# Shaping an antibody interface against a Megasphaera flavodoxin family protein

The target is a flavodoxin family protein from Megasphaera, possibly one domain of it: MNAIVVYSSQTGRTKQIAQAVVSGLPEGTPCVSVDEMPKDLSGYDCVFVGFWSDKDQADPKGQEALRQIKNDNVAVFCNPS

The starting binder is an antibody Fv: VH: QVQLVQSGGEVKKPGASVKVSCKASGYTISKSIVSWVRQAPGQGLEWMGWIYRMIGREKYAQKVQGRVSMTIDTHTSTANMELRSLRSDDTAVYYCAKGPYLDMGLINSDGMDVWGQGTTVTVSS VL: DVVMTQSPLSLPVTLGQPASISCRSSQSLVDFFGNSLLSWFQQRPGQSPRRLIYKASNRASGVPDRFSGSGSGTDFTLKISRVEAEDVGVYYCMQSRRSRYTFGGGTKVEIK

The two are predicted to dock like this:
């Protein structure tokens, strides 16, 4: 089982949460910002997506990443504002 | 306390559309998955779909894909389910249900911890 | 889609006696964290469904301890240790491991 962590962060708080998430996953699990997200995620069994809350929605970059991700197994985490 | 209160029952002709509303109180509607489940007379529960407004994602059951739309109005705290091109086998009680209120969770996580009271939709000629 | 198969379809029980309901899935319900994403619901006559069990074995708030869930992967059981009159109704399992949720066909519990 291999995973990738993708985060959208403005102030670094969501990135800190993403780093904590990835530290609980197998060694070598990628942890990248939405700006560095691979175009093809089909090789991952689970995609972890972190975002910050913008007006009761995922932030705009987080939303764009979520639109691109086609994997069935997606886990989300949020920096509450 | 968390509540889901649904719109009243409806009688429709085949080919028409129906919109069932589900007003949420006691939590922020966008922060939980809202699922729609129906039950035809004398039959079991049938999942129709879910919507998760916070992440802008929804999924529909294959049987109703293309005929159903689910939306969330955050200003009125109301979930809406519209079913188009109604057939007699769409006669059912329609329920809304919410998943757990989470700031972190899985899209595929379990839910439906609070249910609406149900809305009877009758489709007849 | 994941097929959920319940047995029995109808379960007549004597008050005070145990009841056991089986649910099988066509695919493993184990998630990345090791949880089995299987829920049990009770629907009393004329009422909305009520969640009893989540993640296979966790009792929802307010659910009496005579209800217990067990199993993992593809094989799950709901048990009622001592059936009471208020336990009459239809019981459903549901998987939420895949993005399209599916219910079992239901098990009707009746008092003999």
């Amino acid at each position: 089982m291999n995973a990738i962590v993708v985060y959208s962060s403005q102030t670094g708080r969501t990135k800190q949460i993403a780093q904590a998430v990835v530290s609980g996953l197998p060694e070598g699990t990628p942890c990248v910002s939405v700006d560095e997200m691979p175009k093809d995620l089909s090789g991952y069994d689970c995609v972890f997506v972190g975002f910050w809350s913008d007006k009761d929605q995922a932030d705009p970059k987080g939303q764009e990443a979520l639109r691109q991700i086609k994997n069935d197994n997606v886990a989300v985490f949020c920096n509450p504002s | 306390q968390v509540q889901l209160v649904q719109s009243g029952g409806e009688v429709k002709k085949p080919g028409a559309s129906v919109k069932v509303s589900c007003k949420a109180s006691g939590y922020t509607i966008s922060k939980s998955i809202v699922s729609w489940v129906r039950q035809a007379p004398g039959q079991g529960l049938e999942w129709m779909g879910w919507i998760y407004r916070m992440i802008g994602r929804e999924k529909y059951a294959q049987k109703v894909q293309g005929r159903v739309s689910m939306t969330i109005d955050t200003h009125t705290s109301t979930a809406n389910m519209e079913l188009r091109s109604l057939r007699s086998d769409d006669t059912a009680v329609y329920y809304c249900a919410k998943g757990p209120y989470l700031d972190m969770g899985l899209i595929n996580s379990d839910g439906m911890d609070v249910w609406g009271q149900g809305t009877t939709v009758t489709v007849s000629s | 889609d994941v097929v959920m198969t319940q047995s029995p379809l109808s379960l007549p029980v004597t008050l005070g006696q145990p009841a056991s309901i089986s649910c099988r899935s066509s695919q493993s319900l184990v998630d990345f964290f090791g949880n089995s994403l299987l829920s049990w619901f009770q629907q009393r006559p004329g009422q909305s469904p009520r969640r009893l069990i989540y993640k296979a074995s966790n009792r929802a708030s307010g659910v009496p301890d005579r209800f217990s869930g067990s199993g993992s992967g593809t094989d799950f059981t709901l048990k009622i240790s001592r059936v009471e009159a208020e336990d009459v109704g239809v019981y459903y399992c549901m998987q939420s491991r895949r993005s399209r949720y599916t219910f079992g066909g239901g098990t009707k519990v009746e008092i003999k």

Numbering runs sequentially along each chain, without an antibody numbering scheme, and binder residues are marked heavy or light. All structures and outcomes here come from computational predictions of the interface, not from measurements.

At the start, heavy CDR-H2 lies against target F51, L66 and V76 and the loop from D56 to A58. Light CDR-L1 covers a hydrophobic patch around target L25 and F48, while CDR-L3 hydrogen-bonds to target D72. Each mutant is built on, and compared with, the best design so far, called the reference.

## CDR-L1 and the hydrophobic patch

Does heavy R57->Y + light F32->T bring stronger predicted binding than the starting design? No, the two are about level. The tyrosine keeps arginine's hydrogen bond to the target L66 backbone and rests against that residue, but loses the bond to I69. Light F32 spans target M1, A3, L25, P26, C46 and F48, whereas threonine reaches only M1. Either that coverage matters little or the changes offset each other, and neither is kept.

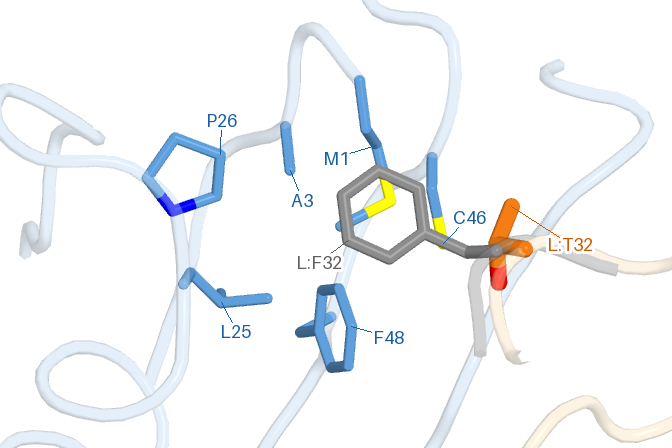
Light F32->T beside target M1, L25 and F48, with the old side chain gray, the new one orange and target residues blue. These views use one predicted model apiece and draw its polar contacts as dashes; some don't hold up in repeat predictions, and the text doesn't count them.

Does heavy N108->D + light F32->L sacrifice modelled binding strength? No, it is roughly preserved, and the reference stays. Leucine retains target M1, L25 and F48, while heavy position 108 has no lasting contact in either form. A smaller hydrophobic side chain seems adequate at light position 32.

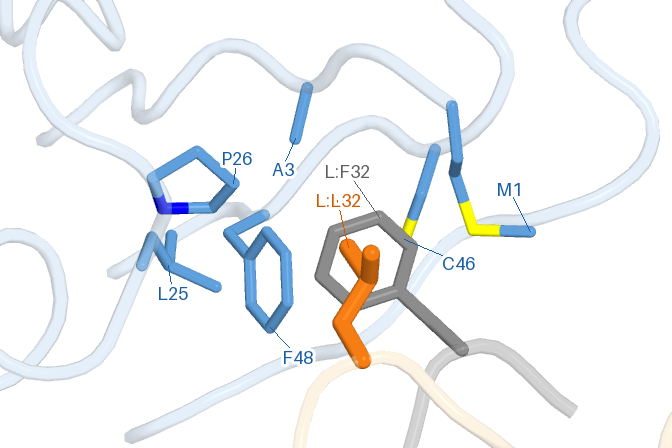
Light F32->L with target M1, A3, L25, P26, C46 and F48.

## The heavy loops, the target strand and D56

Does heavy D103->Y + M104->F make a weaker binder in the predictions? No, a stronger one, which becomes the reference. Methionine only grazes target V21, but phenylalanine settles against V21, F48 and F77. Heavy position 103 remains in light contact, moving from target F77, C78 and P80 to V76, F77 and C78. Filling a hydrophobic surface and removing a nearby charge could both help, and this mutant cannot separate them.

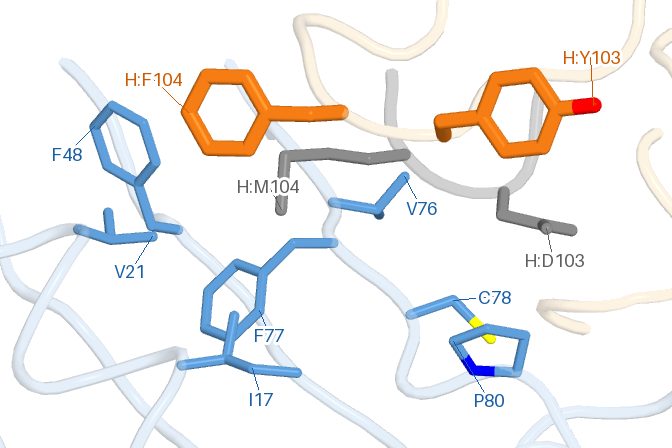
Heavy D103->Y + M104->F near target V21, F48, F77 and C78.

Is heavy G105->V + N108->R predicted to be beneficial, detrimental or neutral? Detrimental, so it is dropped. Valine reaches target V21 but lacks glycine's backbone hydrogen bond to V76, and heavy position 108 still finds no steady partner. Despite some new contacts elsewhere, heavy I107 also loses its backbone bond to target V74. CDR-H3 pairs with this strand through its main chain, and a branched side chain in place of glycine may distort that pairing.

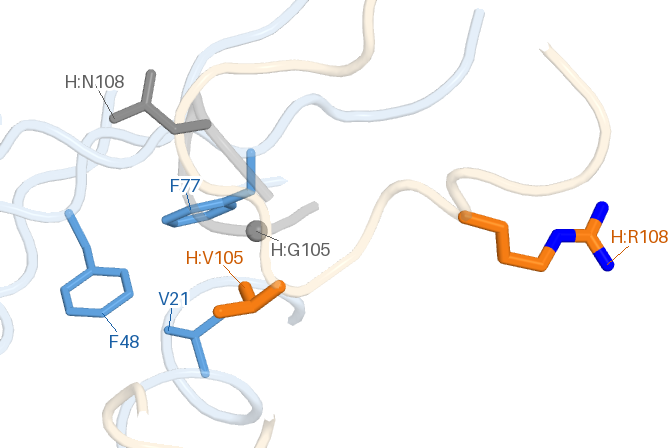
Heavy G105->V + N108->R near target V21, F48 and F77, with the old binder laid onto the new pose.

Which way does the computed affinity move with heavy S30->H? Hardly at all, and the reference stands. Serine's hydrogen bond to the target D56 backbone gives way to histidine packing against that residue. Heavy K31 loses its salt bridge to target D56 while heavy R53 gains one, part of a local exchange that appears to balance out.

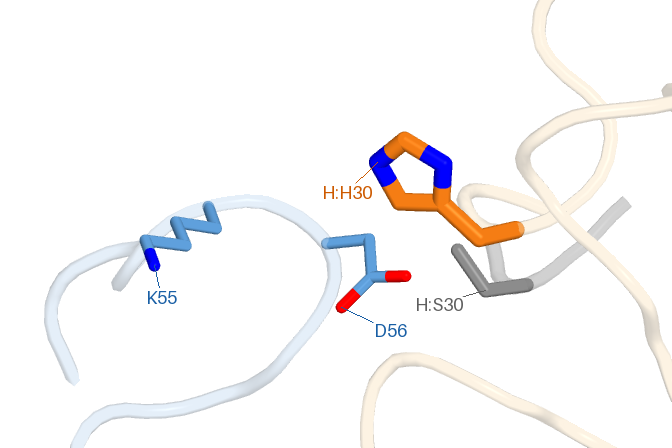
Heavy S30->H beside target K55 and D56.

Does heavy R53->V + F104->V strengthen predicted binding over the reference? No, it weakens, and both changes are discarded. Heavy position 53 loses its hydrogen bond to target Q57, and heavy position 104 trades target V21, F48 and F77 for P80 alone. The pose shifts, and the backbone bonds to target V74 and V76 disappear. Valine may be too small to anchor CDR-H3, though either change could contribute.

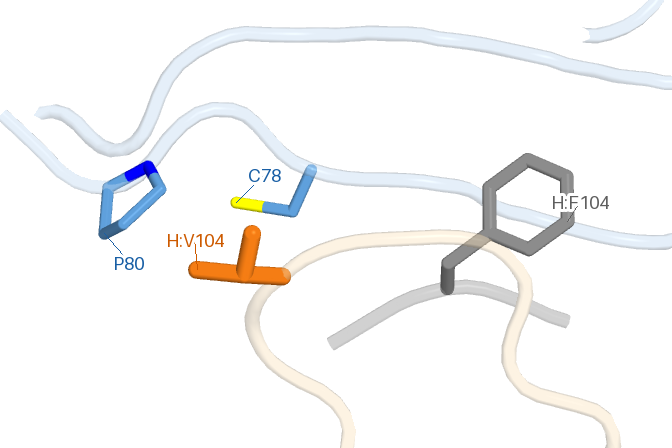
Heavy F104->V near target C78 and P80, with the old binder overlaid on the new pose.

Does heavy K31->R + L106->N cost any computed binding strength? No, strength improves, and this mutant becomes the reference. Arginine stays against target D56, though without lysine's salt bridge in this model. Leucine lies along target N73, V74 and A75, whereas asparagine hydrogen-bonds to N73, and light F33 now reaches target A75. An amide may suit this partly polar spot, but neither change is tested alone.

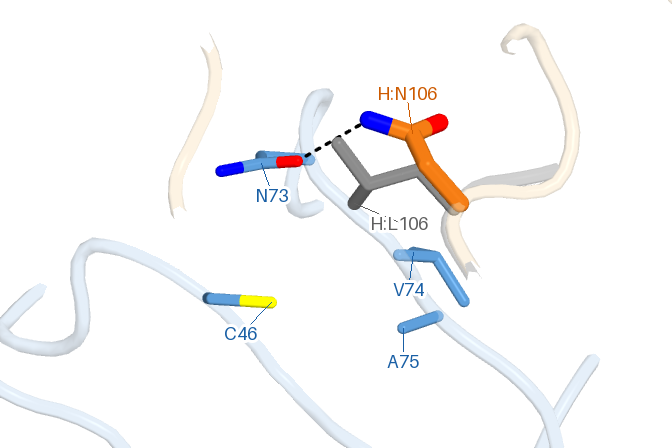
Heavy L106->N with target C46, N73, V74 and A75.

## The light loops at target F48 and D72

Is light F32->K + F33->D expected to make a weaker binder? Yes, a far weaker one, and it is rejected. Lysine keeps target C46 and F48 but lets go of M1, A3 and L25. Aspartate loses the ring's contacts with target F48 and A75 and gains no steady replacement. Charges are costly to bury against nonpolar groups. Since earlier mutants tolerate smaller residues at light position 32, the likelier causes are the added charges, the missing light F33 ring, or both.

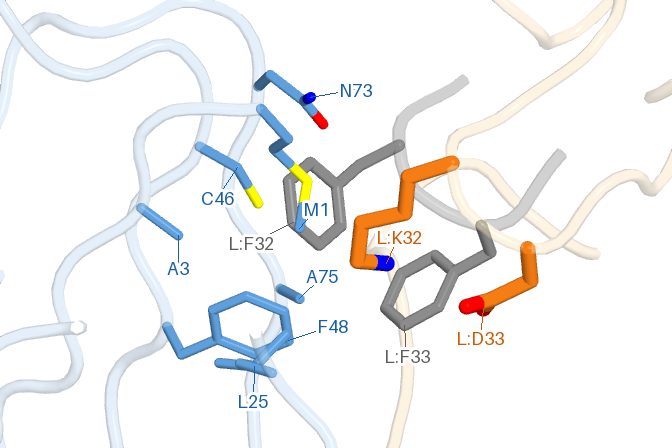
Light F32->K + F33->D near target L25, C46, F48 and A75.

Would you call the modelled effect of light S99->A beneficial, detrimental or neutral? It is detrimental, so serine stays. Serine hydrogen-bonds to target D72 through both backbone and side chain, while alanine only brushes it. This single change suggests that the hydroxyl both binds the carboxylate and helps hold the backbone in position.

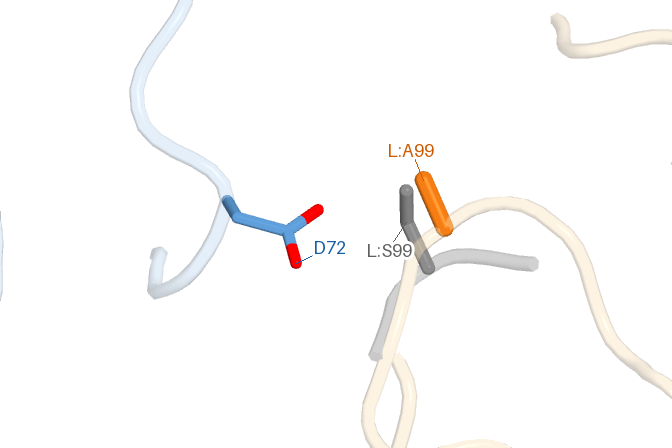
Light S99->A beside target D72.

In which direction does light R97->Q send the predicted affinity? Upward, and the change joins the reference. Arginine and glutamine alike make only glancing contact with target D72 and N73, so the contacts do not explain the gain.

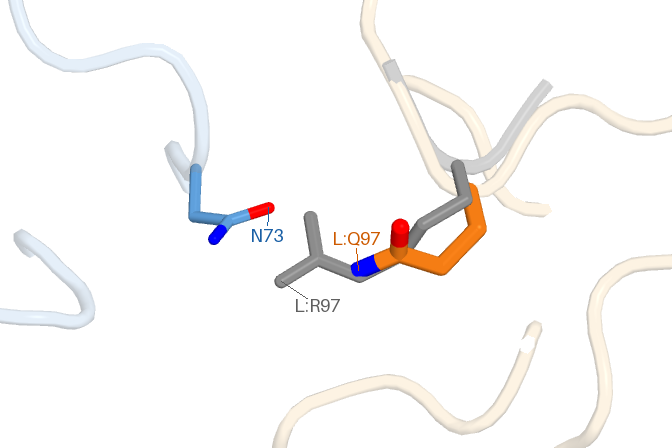
Light R97->Q beside target N73.

## CDR-H2 and the other loops around the strand

Does heavy T28->S + I55->V give tighter modelled binding than the reference? No, it weakens, and neither change is kept. Serine replaces threonine's packing against target D56 with a hydrogen bond, and valine still meets target F51 and L66. However, hydrogen bonds vanish from heavy S30, M54 and R57 to target D56, Q63 and N71, respectively. Each new side chain is one carbon smaller, which may seat these loops less snugly.

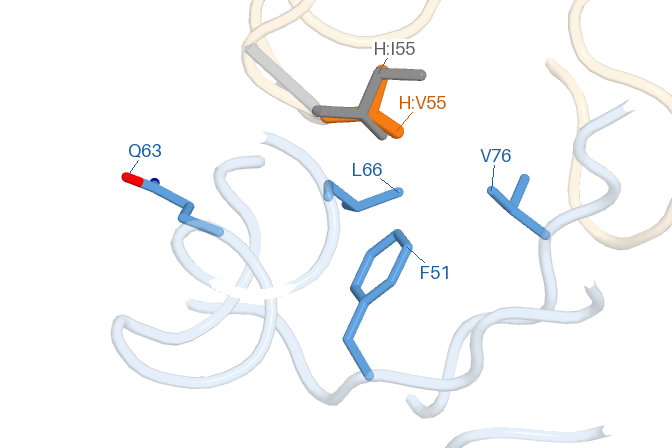
Heavy I55->V among target F51, Q63, L66 and V76.

Does heavy S109->A + G111->V give up predicted binding strength? No, it holds about steady, leaving the reference in place. Neither position engages the target consistently before or after, which probably explains the tolerance. Heavy R53 gains packing against target Q57 without a clear benefit.

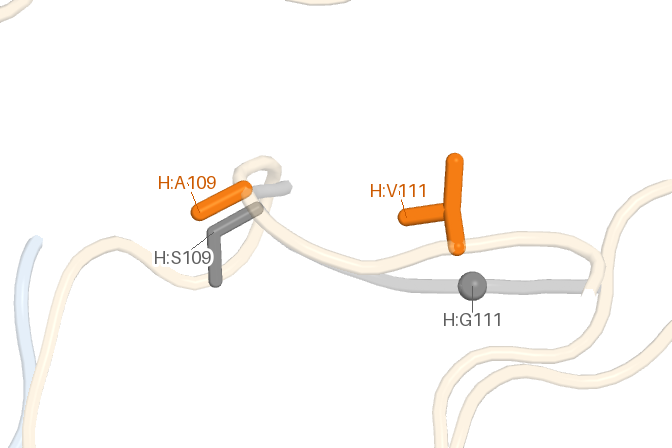
Heavy S109->A + G111->V, with no target residue close enough to draw.

Does heavy M54->Q + I55->Y weaken the binder's computed hold? Yes, and the mutant is set aside. Glutamine keeps the backbone hydrogen bonds to target A58 and Q63 and the contact with Q57, but loses methionine's packing against F51 and D56. Tyrosine adds target V76 to isoleucine's F51 and L66, while heavy T28, S30 and R31 each lose an interaction with target D56. A polar amide may suit target F51 poorly, or the bulky ring may displace the loops.

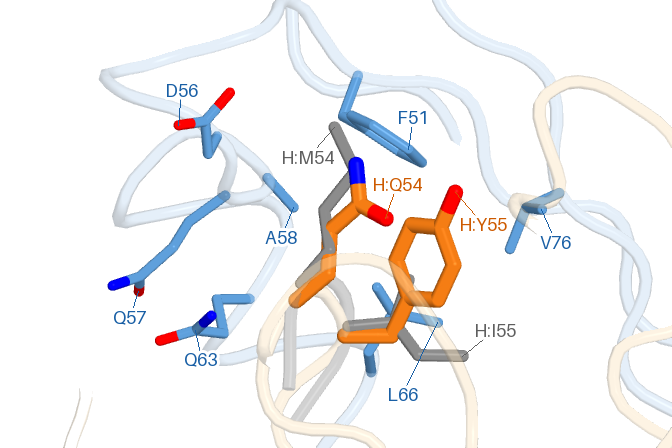
Heavy M54->Q + I55->Y near target F51, D56, Q57, L66 and V76.

Which word fits the prediction for heavy I55->V + N108->R: beneficial, detrimental or neutral? Detrimental, so the reference holds. Where asparagine scarcely reaches target D72, arginine forms a salt bridge and a hydrogen bond to its backbone. Valine keeps target F51 and L66, but heavy M54 loses its bond to target Q63. Both changes also appear in earlier unfavorable pairs, so neither can be singled out. An added salt bridge evidently does not guarantee a better design.

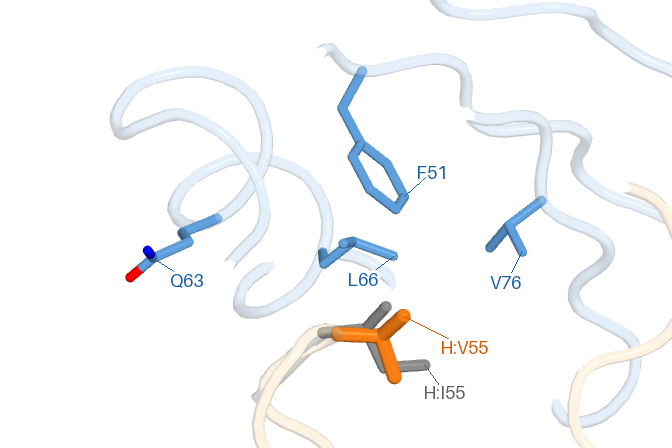
Heavy I55->V with target F51, Q63, L66 and V76.

Where does the expected affinity go with light F33->W? Downward, so phenylalanine remains. Both rings contact target F48 and A75, but with tryptophan present, heavy I107 no longer rests against target V74. The larger ring may crowd the neighboring CDR-H3.

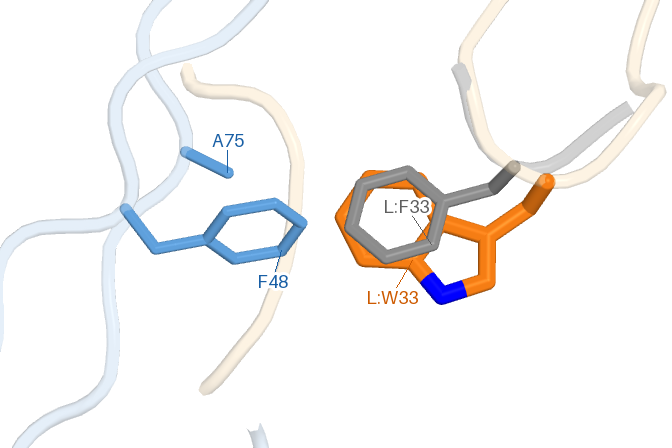
Light F33->W against target F48 and A75.

Does heavy R57->Y + I107->V produce stronger predicted binding? No, it roughly matches the reference and is not adopted. Of arginine's hydrogen bonds to the backbones of target L66, I69 and N71, tyrosine keeps only the first, perhaps compensating by packing against L66 and V74. Valine preserves isoleucine's backbone bond to target V74 and its contacts with V74 and V76. Heavy M54 loses its bond to target Q63 here too, so that loss alone is unlikely to explain the earlier setbacks.

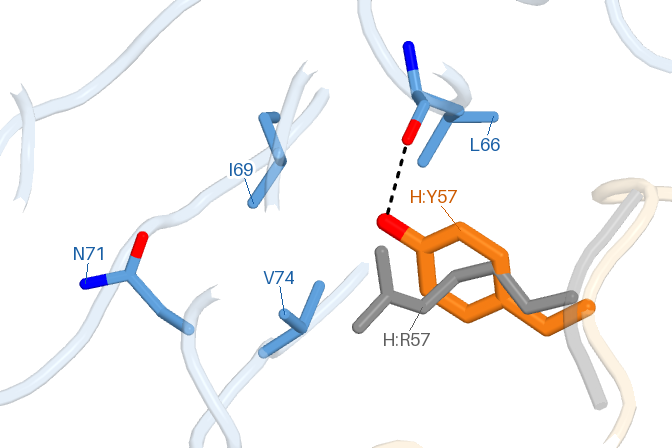
Heavy R57->Y near target L66, I69, N71 and V74.

## The whole interface

The best design carries heavy K31->R + D103->Y + M104->F + L106->N and light R97->Q. It is predicted to bind far better than the start, and its interface is modelled with confidence.

Its sequence is: VH: QVQLVQSGGEVKKPGASVKVSCKASGYTISRSIVSWVRQAPGQGLEWMGWIYRMIGREKYAQKVQGRVSMTIDTHTSTANMELRSLRSDDTAVYYCAKGPYLYFGNINSDGMDVWGQGTTVTVSS VL: DVVMTQSPLSLPVTLGQPASISCRSSQSLVDFFGNSLLSWFQQRPGQSPRRLIYKASNRASGVPDRFSGSGSGTDFTLKISRVEAEDVGVYYCMQSQRSRYTFGGGTKVEIK

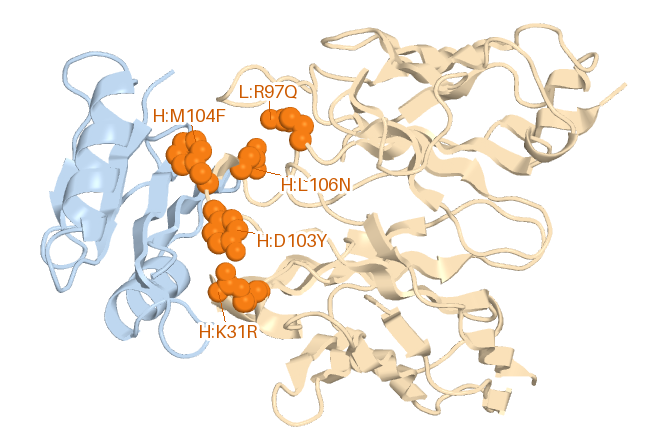
The final complex, with the target pale blue, the binder pale orange and side chains that differ from the start as orange spheres.

The predictions favor a CDR-H3 that pairs with the target strand, with heavy Y103, G105 and I107 making backbone bonds to target C78, V76 and V74. Aromatic residues at heavy 103 and 104 are favored together, the latter covering target V21 and F77. Heavy R31, beside target D56, and heavy N106 likewise succeed as a pair. Heavy M54 and I55 supply hydrophobic contact around target F51 and L66, and every mutant replacing either fares worse, though always with a second change.

On the light chain, the predictions favor phenylalanine at 33 against target F48 and A75, serine at 99 for target D72, and glutamine over arginine at 97. Light 32 appears to accept smaller uncharged residues, and heavy 30, 57, 107, 109 and 111 show some latitude. The models argue against charging both light 32 and 33, enlarging light 33 or removing the hydroxyl of light 99. With less certainty, since the changes come in pairs, they also discourage valine at heavy 53, 104 or 105 and arginine at heavy 108.